# Fitting a nanobody to a PilZ domain

How does a binder grip a surface where greasy side chains lie among polar and charged ones? It must cover the first kind without stranding the others. Our target is a PilZ domain-containing protein from unclassified Candidatus Rokubacteria, and our binder is a nanobody. Every structure and outcome here is a model's prediction, not a laboratory measurement.

Target: MEEKRKHPRARVYWDVTVWKVSVEDETGTQWDGETVDLSPGGVKVRFAGTLEPGTQVTLIFAPPDGGPIISARASVVRRDARGHSFAFAALSYADYVRLQKMVKART

Starting nanobody: QVQLVESGGGLVQPGGSLRLSCAASRSLSRFLLVGWYRQAPGKERESVASHLAGGKLIYADSVKGRFTISRDNAKNTVYLQMNSLKPEDTAVYYCTTINKISLAWSWGQGTQVTVSS

Predicted starting complex, target first:
């Protein structure tokens, strides 16, 4: 059975920061990475960490158009040779619309 | 929850410089991001410069090479050094933070920067 995507994906290479916070002491681990592809529902990111499926992170994007920083709560879906796939768990409607516009502009 | 107070705005000629300051009521170590946004009349608020907790600096393309963000953790203060100012830089500049845990944004009241001959 062929699975169809709900949103188109754009092959974009944006700087992204992956932040995994420790709730016990407000410290965390941060990685700098680059998107591999991006959609309003999720993103694949190449970075030097290894995270298990289900791990919760914060993703910080700096859109190249100079617009507001996008901060998204996300969880790891899987990892492969190209990077970690994340599903967005919390994303404002305004940021969702901005991502949708930017993805459409690059497709 | 956090108070942010900007200062250093004003009127300046094209090519001039200004330094903006933002005093935070909490330790800067509590924030995932501290930074500067601006809003010109009739335009959306836009990111100018951001300083992430890990030391990464992010600049809008329109200000790279002209603006420098920095911070003084002992004074809980964030700075924006603005050089080679252009009329297009005219805007209200806002200090902002993102809390490391809650991801809540906090905003200052803004300081006006006007670049005009």
């Amino acid at each position: 059975m062929e699975e169809k995507r709900k949103h188109p994906r754009a092959r974009v290479y944006w700087d992204v920061t992956v932040w995994k916070v420790s709730v016990e002491d407000e410290t965390g681990t941060q990685w700098d990475g680059e998107t591999v592809d991006l959609s309003p529902g999720g993103v694949k990111v190449r970075f030097a960490g290894t995270l298990e499926p289900g791990t919760q992170v914060t993703l910080i994007f700096a859109p190249p158009d100079g617009g507001p920083i996008i901060s998204a709560r996300a969880s790891v879906v899987r990892r492969d040779a190209r990077g970690h796939s994340f599903a967005f768990a919390a994303l404002s409607y305004a940021d969702y619309v901005r991502l949708q516009k930017m993805v459409k502009a690059r497709t | 929850q956090v108070q942010l107070v900007e200062s250093g705005g004003g009127l300046v000629q094209p090519g001039g410089s200004l330094r903006l300051s933002c005093a935070a009521s909490r330790s800067l170590s509590r924030f995932l991001l501290v930074g500067w946004y601006r809003q010109a009349p009739g335009k959306e608020r836009e990111s100018v410069a951001s300083h992430l907790a890990g030391g990464k600096l992010i600049y809008a393309d329109s200000v790279k090479g002209r603006f420098t963000i920095s911070r003084d953790n002992a004074k809980n203060t964030v700075y924006l050094q603005m050089n080679s100012l252009k009329p297009e830089d005219t805007a209200v500049y806002y200090c902002t933070t993102i809390n490391k845990i809650s991801l809540a944004w906090s905003w200052g009241q803004g300081t006006q920067v006007t670049v005009s001959s």

Numbering runs sequentially along each chain, without an antibody scheme. The site spans target strands bearing W19, I60 and R73 and loops bearing E26 and I69. Each candidate mutates the baseline, the best design so far.

## 1. L52R + K56E

Does L52R + K56E strengthen predicted binding? No, it weakens it greatly.

In the binder's CDR2, L52 rests against target T17, while K56 grazes a patch including target D15 and D32. The candidate cannot be placed reliably. Charging a packing residue and putting glutamate near aspartates are both plausible costs.

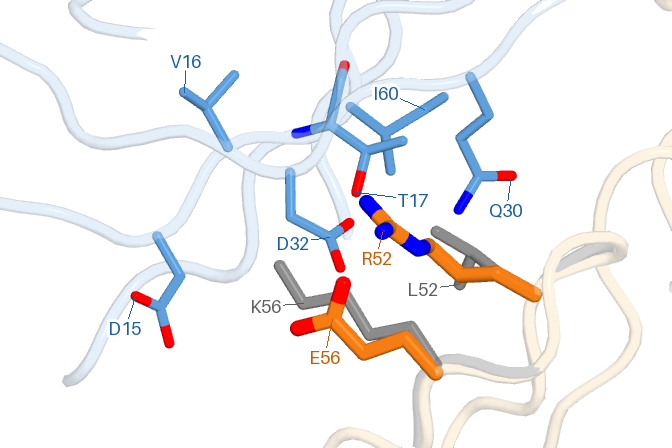
L52R + K56E laid onto the baseline pose, with old side chains gray, new ones orange, and target residues including D15, T17 and D32 blue. Only one of the repeated predictions is pictured each time, with dashes for its possible hydrogen bonds; the text goes by what most predictions agree on, which may be fewer bonds.

## 2. I98V + I101N

Can we make I98V + I101N without losing predicted binding? No, it likely drops.

In CDR3, I98 has no lasting contact, while I101 lies against target V21 and E26. Losing that nonpolar contact might matter, but the new pose is too uncertain to tell.

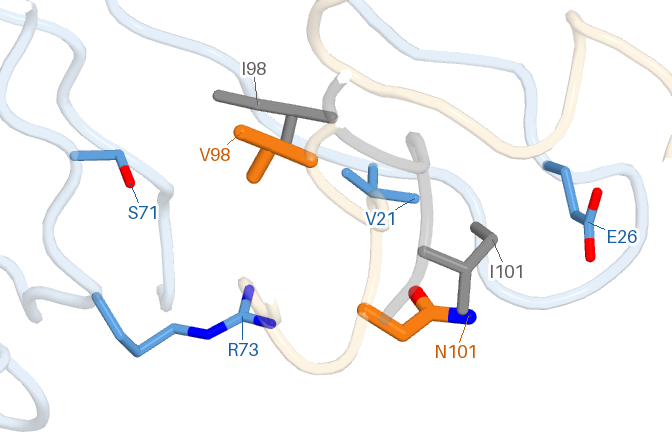
I98V + I101N with target V21, E26, S71 and R73.

## 3. A53S + I101N + L103G

Is A53S + I101N + L103G predicted to improve on the baseline? Yes, and it becomes the new baseline.

CDR2 position 53 trades contact with target W19 for a hydrogen bond to target Q30. N101 gives up packing on target V21 and E26, and its backbone bonds to target R73. Unlike leucine, G103 only skims target T58 and R73. Removing bulk may let CDR3's backbone approach the strand, though no mutation can take sole credit.

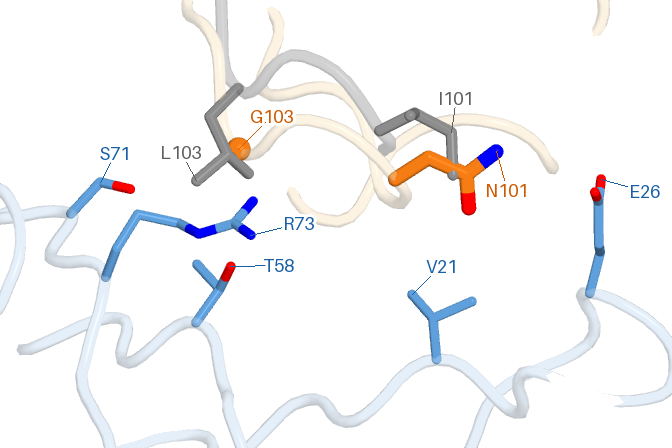
I101N + L103G with target V21, E26, T58 and R73.

## 4. K100W + N101M + G103W

What is the expected effect of K100W + N101M + G103W on binding? Strongly negative.

The binder's K100 packs against and backbone-bonds to target W19, N101 bonds to target R73, and G103 skims the strands. No dependable pose survives, perhaps because bulky tryptophans crowd this close approach.

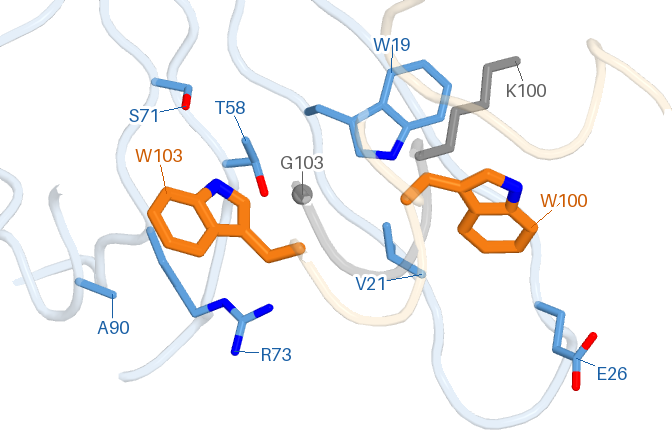
K100W + G103W with target W19, T58, S71 and R73.

## 5. R30T + I98V

How does R30T + I98V fare in the prediction? Far better, and both mutations carry forward.

CDR1's R30 has already lost its original salt bridge to target E26, and T30 now nestles against that residue. V98 settles onto target I60 and S71, which isoleucine only brushed. The binder also gains hydrogen bonds from K100's backbone to target T58 and from N101 to target W19. Shorter side chains seem to seat the loops better. Both mutations from candidate 2 are now in the baseline, so context matters.

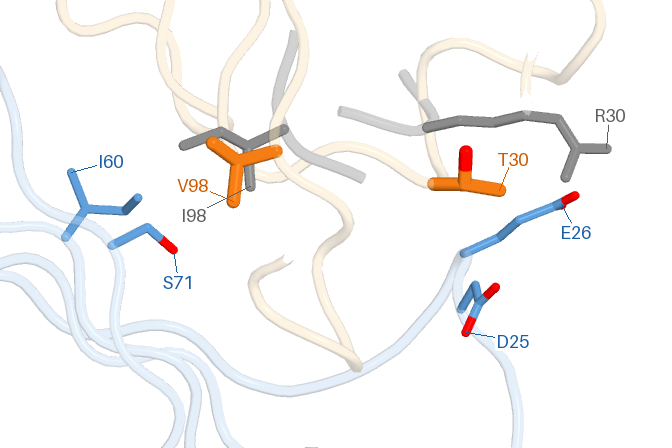
R30T + I98V with target E26, I60 and S71.

## 6. V98L + N99G + N101L

Would V98L + N99G + N101L be expected to raise or lower binding? Lower it, substantially.

L98 keeps valine's contacts, and G99 loses a faint touch on target T58. L101 leans on target E26, abandoning asparagine's hydrogen bonds to target W19, S22 and R73. The backbone bonds of binder K100 and G103 also vanish, while K56 switches from target D15 to D32. New packing by binder Y37 and L52 apparently cannot replace this polar network.

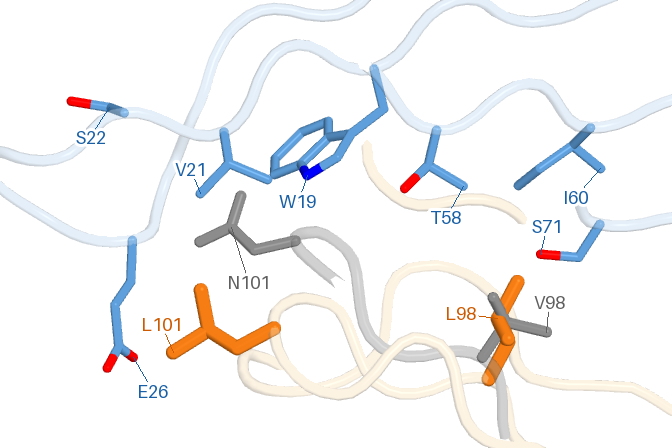
V98L + N101L with target W19, S22, E26 and I60.

## 7. T30H + S102D + W105D

Does T30H + S102D + W105D give stronger modelled binding? No, far weaker.

The binder's T30 contacts target E26, S102 brushes target R73, and W105 covers target I69 and S71. The new pose is unresolved, but aspartate seems a poor substitute for an aromatic ring over isoleucine.

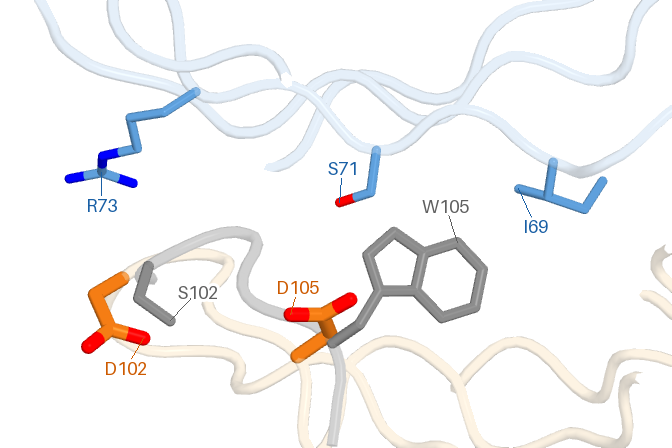
S102D + W105D with target I69, S71 and R73.

## 8. S27P + L32A

Is predicted binding safe with S27P + L32A? No, it falls sharply.

CDR1 position 27 makes no stable contact either way. L32 spans target T17, W19, T58 and I60, whereas A32 reaches only W19 and I60. Binder S53 loses its backbone bond to target Q30, although G103 gains one to target T58. Thinner packing probably hurts, and proline may also distort the loop.

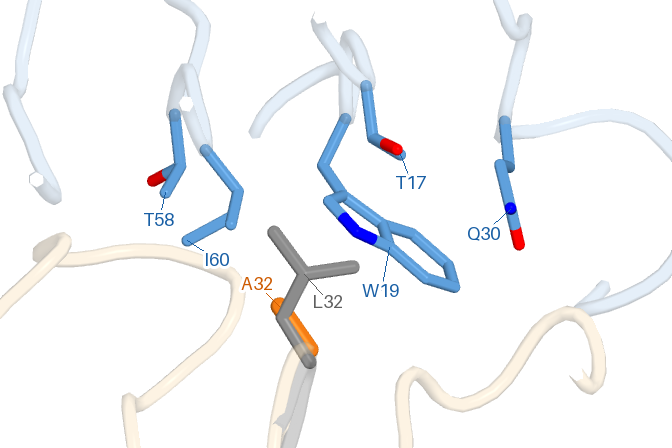
L32A with target T17, W19, T58 and I60.

## 9. S50L + G103Y

Is S50L + G103Y a predicted improvement? No, a large step backward.

CDR2's S50 just reaches target I69, and G103's backbone hydrogen-bonds to target S71. With both enlarged, no convincing pose emerges, suggesting too little room at one or both.

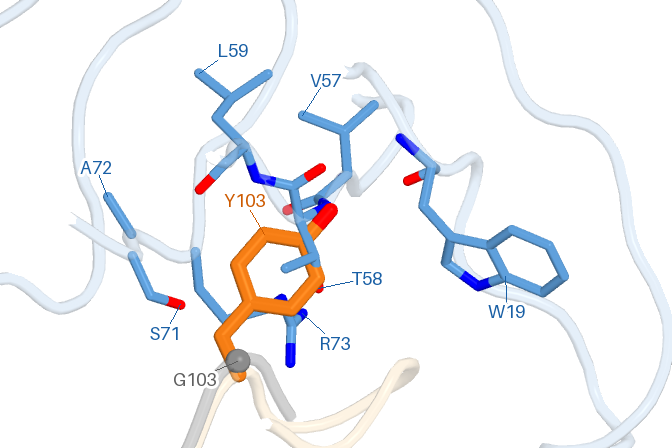
G103Y laid onto the baseline pose, with target T58, S71 and R73.

## 10. R26Y + K56D + G103L

What does R26Y + K56D + G103L do to computed binding? The effect is strongly negative.

The binder's R26 has no persistent contact, but K56 forms a salt bridge with target D15. The candidate's placement is uncertain. Aspartate could repel D15, and restoring leucine could disrupt G103's bond to target S71.

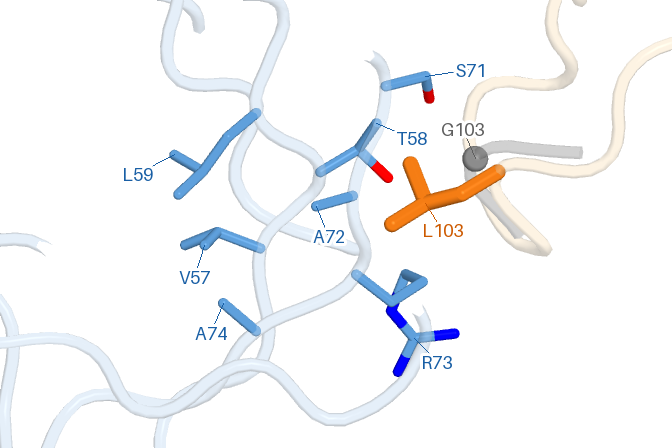
G103L laid onto the baseline pose, with target T58, S71 and R73.

## 11. S27T + S29G + S53P

How does S27T + S29G + S53P compare with the baseline? It is predicted to fare much worse.

Binder position 27 still makes no lasting contact, and G29 loses serine's contact with target E26. P53 touches target Q30 without serine's hydrogen bonds. Proline has neither a hydroxyl nor a backbone NH, which may explain part of the loss.

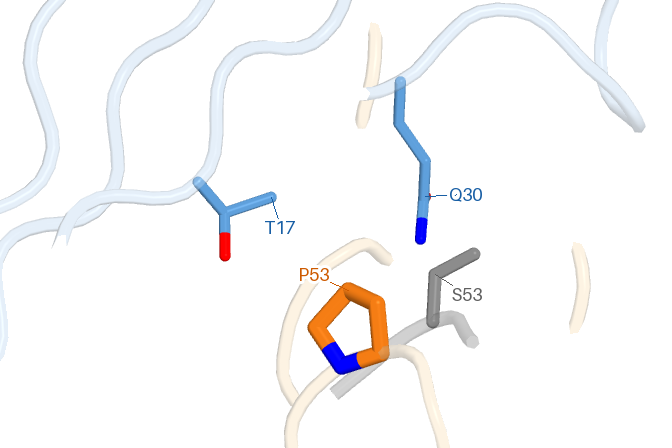
S53P with target T17 and Q30.

## 12. T30E + V98I + G103I

Should T30E + V98I + G103I raise or lower predicted binding? Lower it, by a wide margin.

E30 loses contact with target E26, possibly through repulsion, and I98 only grazes target I60 and S71. I103 packs against target T58 and R73 but forfeits the backbone bond to S71. The pose shifts, and binder S53, K100 and N101 lose hydrogen bonds, as though added bulk unseats the loops.

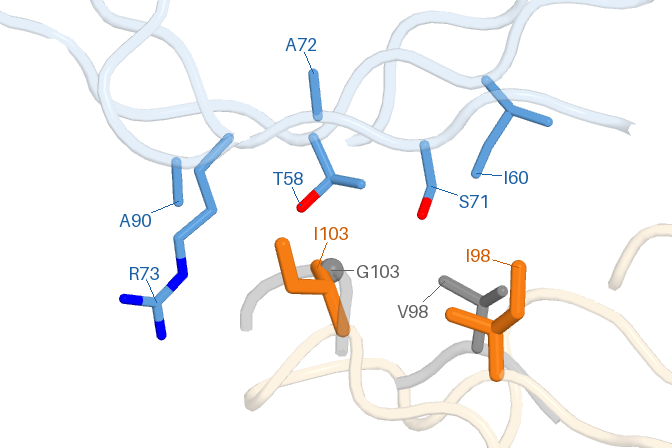
V98I + G103I with target T58, I60, S71 and R73.

## 13. S29M + S50T + L52S

Does S29M + S50T + L52S bring stronger predicted binding? No, it weakens markedly.

The binder's S29 sits against target E26, S50 skims target I69, and L52 skims target T17 and I60. No reliable pose results, and these modest contacts do not explain why.

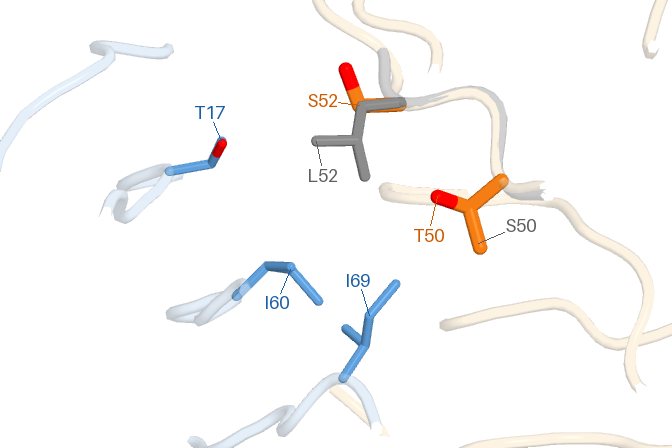
S50T + L52S laid onto the baseline pose, with target T17, I60 and I69.

## 14. V98T + S102H + G103D

Can V98T + S102H + G103D preserve expected binding? No, it drops steeply.

The model cannot settle on a pose. Threonine would bring a hydroxyl where binder V98 meets nonpolar target I60. Histidine replaces the lightly engaged S102, and aspartate may crowd G103's approach to target S71, despite the positive target R73 nearby.

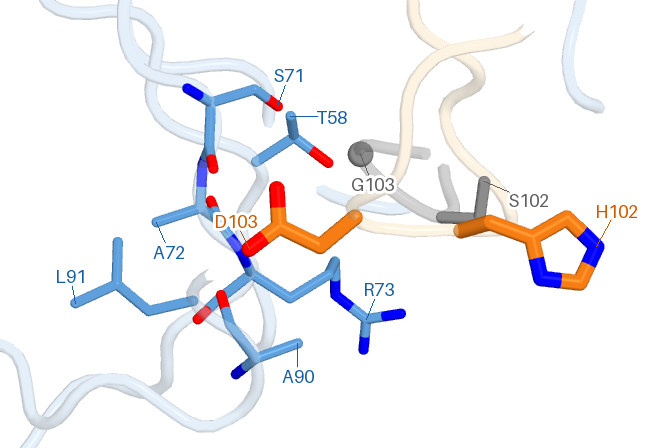
S102H + G103D laid onto the baseline pose, with target T58, S71 and R73.

## 15. L33R + S53A

Does the model see L33R + S53A as an improvement? No, as a major setback.

CDR1's L33 rests on target I69, and S53 hydrogen-bonds to target Q30. No trustworthy pose remains. Arginine may bury a charge against isoleucine, while alanine removes serine's hydroxyl.

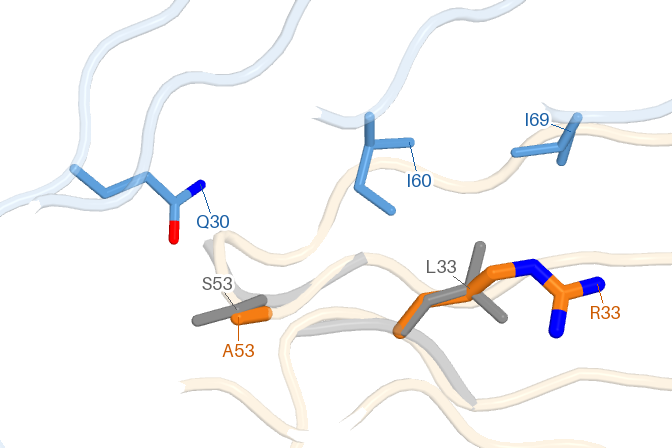
L33R + S53A laid onto the baseline pose, with target Q30, I60 and I69.

## 16. S50L + K100R

What is the predicted effect of S50L + K100R? Strongly negative.

The binder's K100 lies along target W19 and backbone-bonds to target T58. Arginine keeps the charge but broadens the tip, and the pose becomes uncertain. S50L, beside target I69, also appears in candidate 9, so arginine need not be the cause.

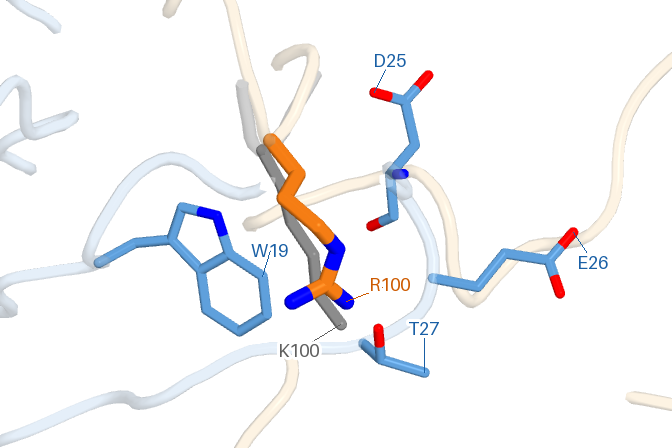
K100R laid onto the baseline pose, with target W19, D25 and E26.

## 17. L52E + S53K

How is L52E + S53K expected to fare? Far worse than the baseline.

The binder's L52 brushes target T17 and I60, and S53 bonds to target Q30. The candidate finds no clear placement. These uncharged partners probably offer little compensation for stripping water from charged side chains.

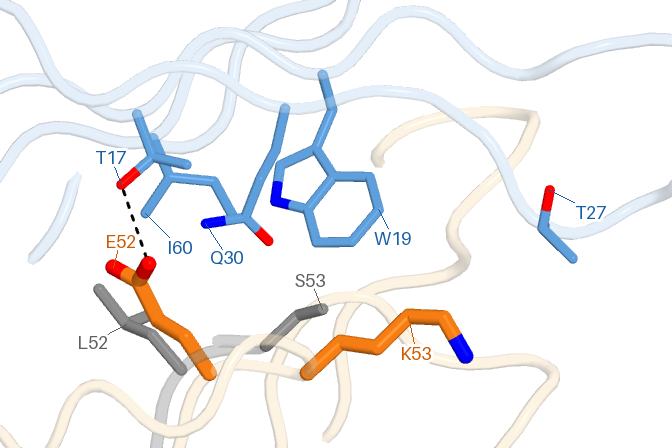
L52E + S53K with target T17, W19, Q30 and I60.

## 18. T30S + S53F + N101V

Would T30S + S53F + N101V raise or lower modelled binding? Lower it, considerably.

S30, lacking threonine's methyl, loses target E26. F53 packs against target W19 and keeps only backbone bonding to target Q30. V101 contacts target V21 and E26 without asparagine's hydrogen bonds. Binder K100 gains a backbone bond to W19, but K56's salt bridge and V98's packing disappear. Greasier side chains again seem a poor trade for polar contacts.

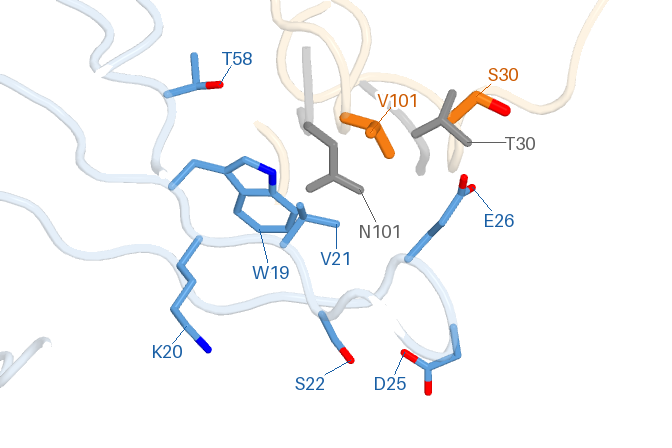
T30S + N101V with target W19, V21, S22 and E26.

## What this target wants

The best design is candidate 5, carrying R30T + A53S + I98V + I101N + L103G. It is predicted to bind far better than the start, with a confidently modelled interface.

Final nanobody: QVQLVESGGGLVQPGGSLRLSCAASRSLSTFLLVGWYRQAPGKERESVASHLSGGKLIYADSVKGRFTISRDNAKNTVYLQMNSLKPEDTAVYYCTTVNKNSGAWSWGQGTQVTVSS

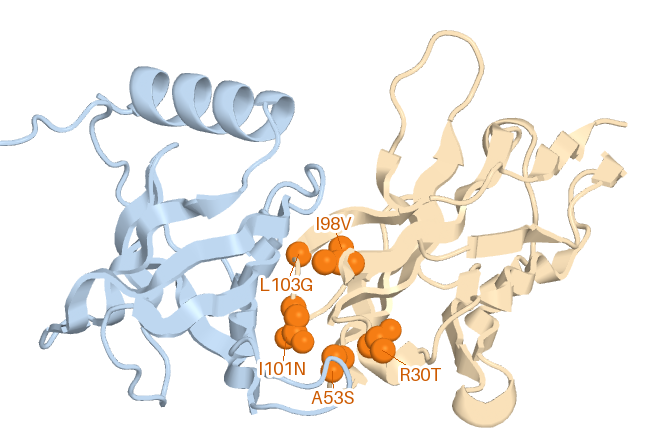
The final complex, with the target pale blue, the binder pale orange and mutated side chains as orange spheres.

Because mutations always arrive in groups, each preference is an inference. The predictions favor nonpolar cover from binder L32 over target W19 and I60, compact V98 against I60, and L33 and W105 over target I69. They favor small polar residues around that core: binder S29 and T30 at target E26, S53 at target Q30, and N101 bonding to target W19, S22 and R73. Binder K56 supplies a positive charge for target D15, K100 lies along W19, and G103 appears to let the backbone reach target S71.

The predictions argue against bulk at binder positions 50 and 103, acids at 30 and 56, and charges at 33, 52 and 105. They also disfavor shrinking L32 or trading the hydrogen-bonding side chains of S53 and N101 for hydrophobic ones.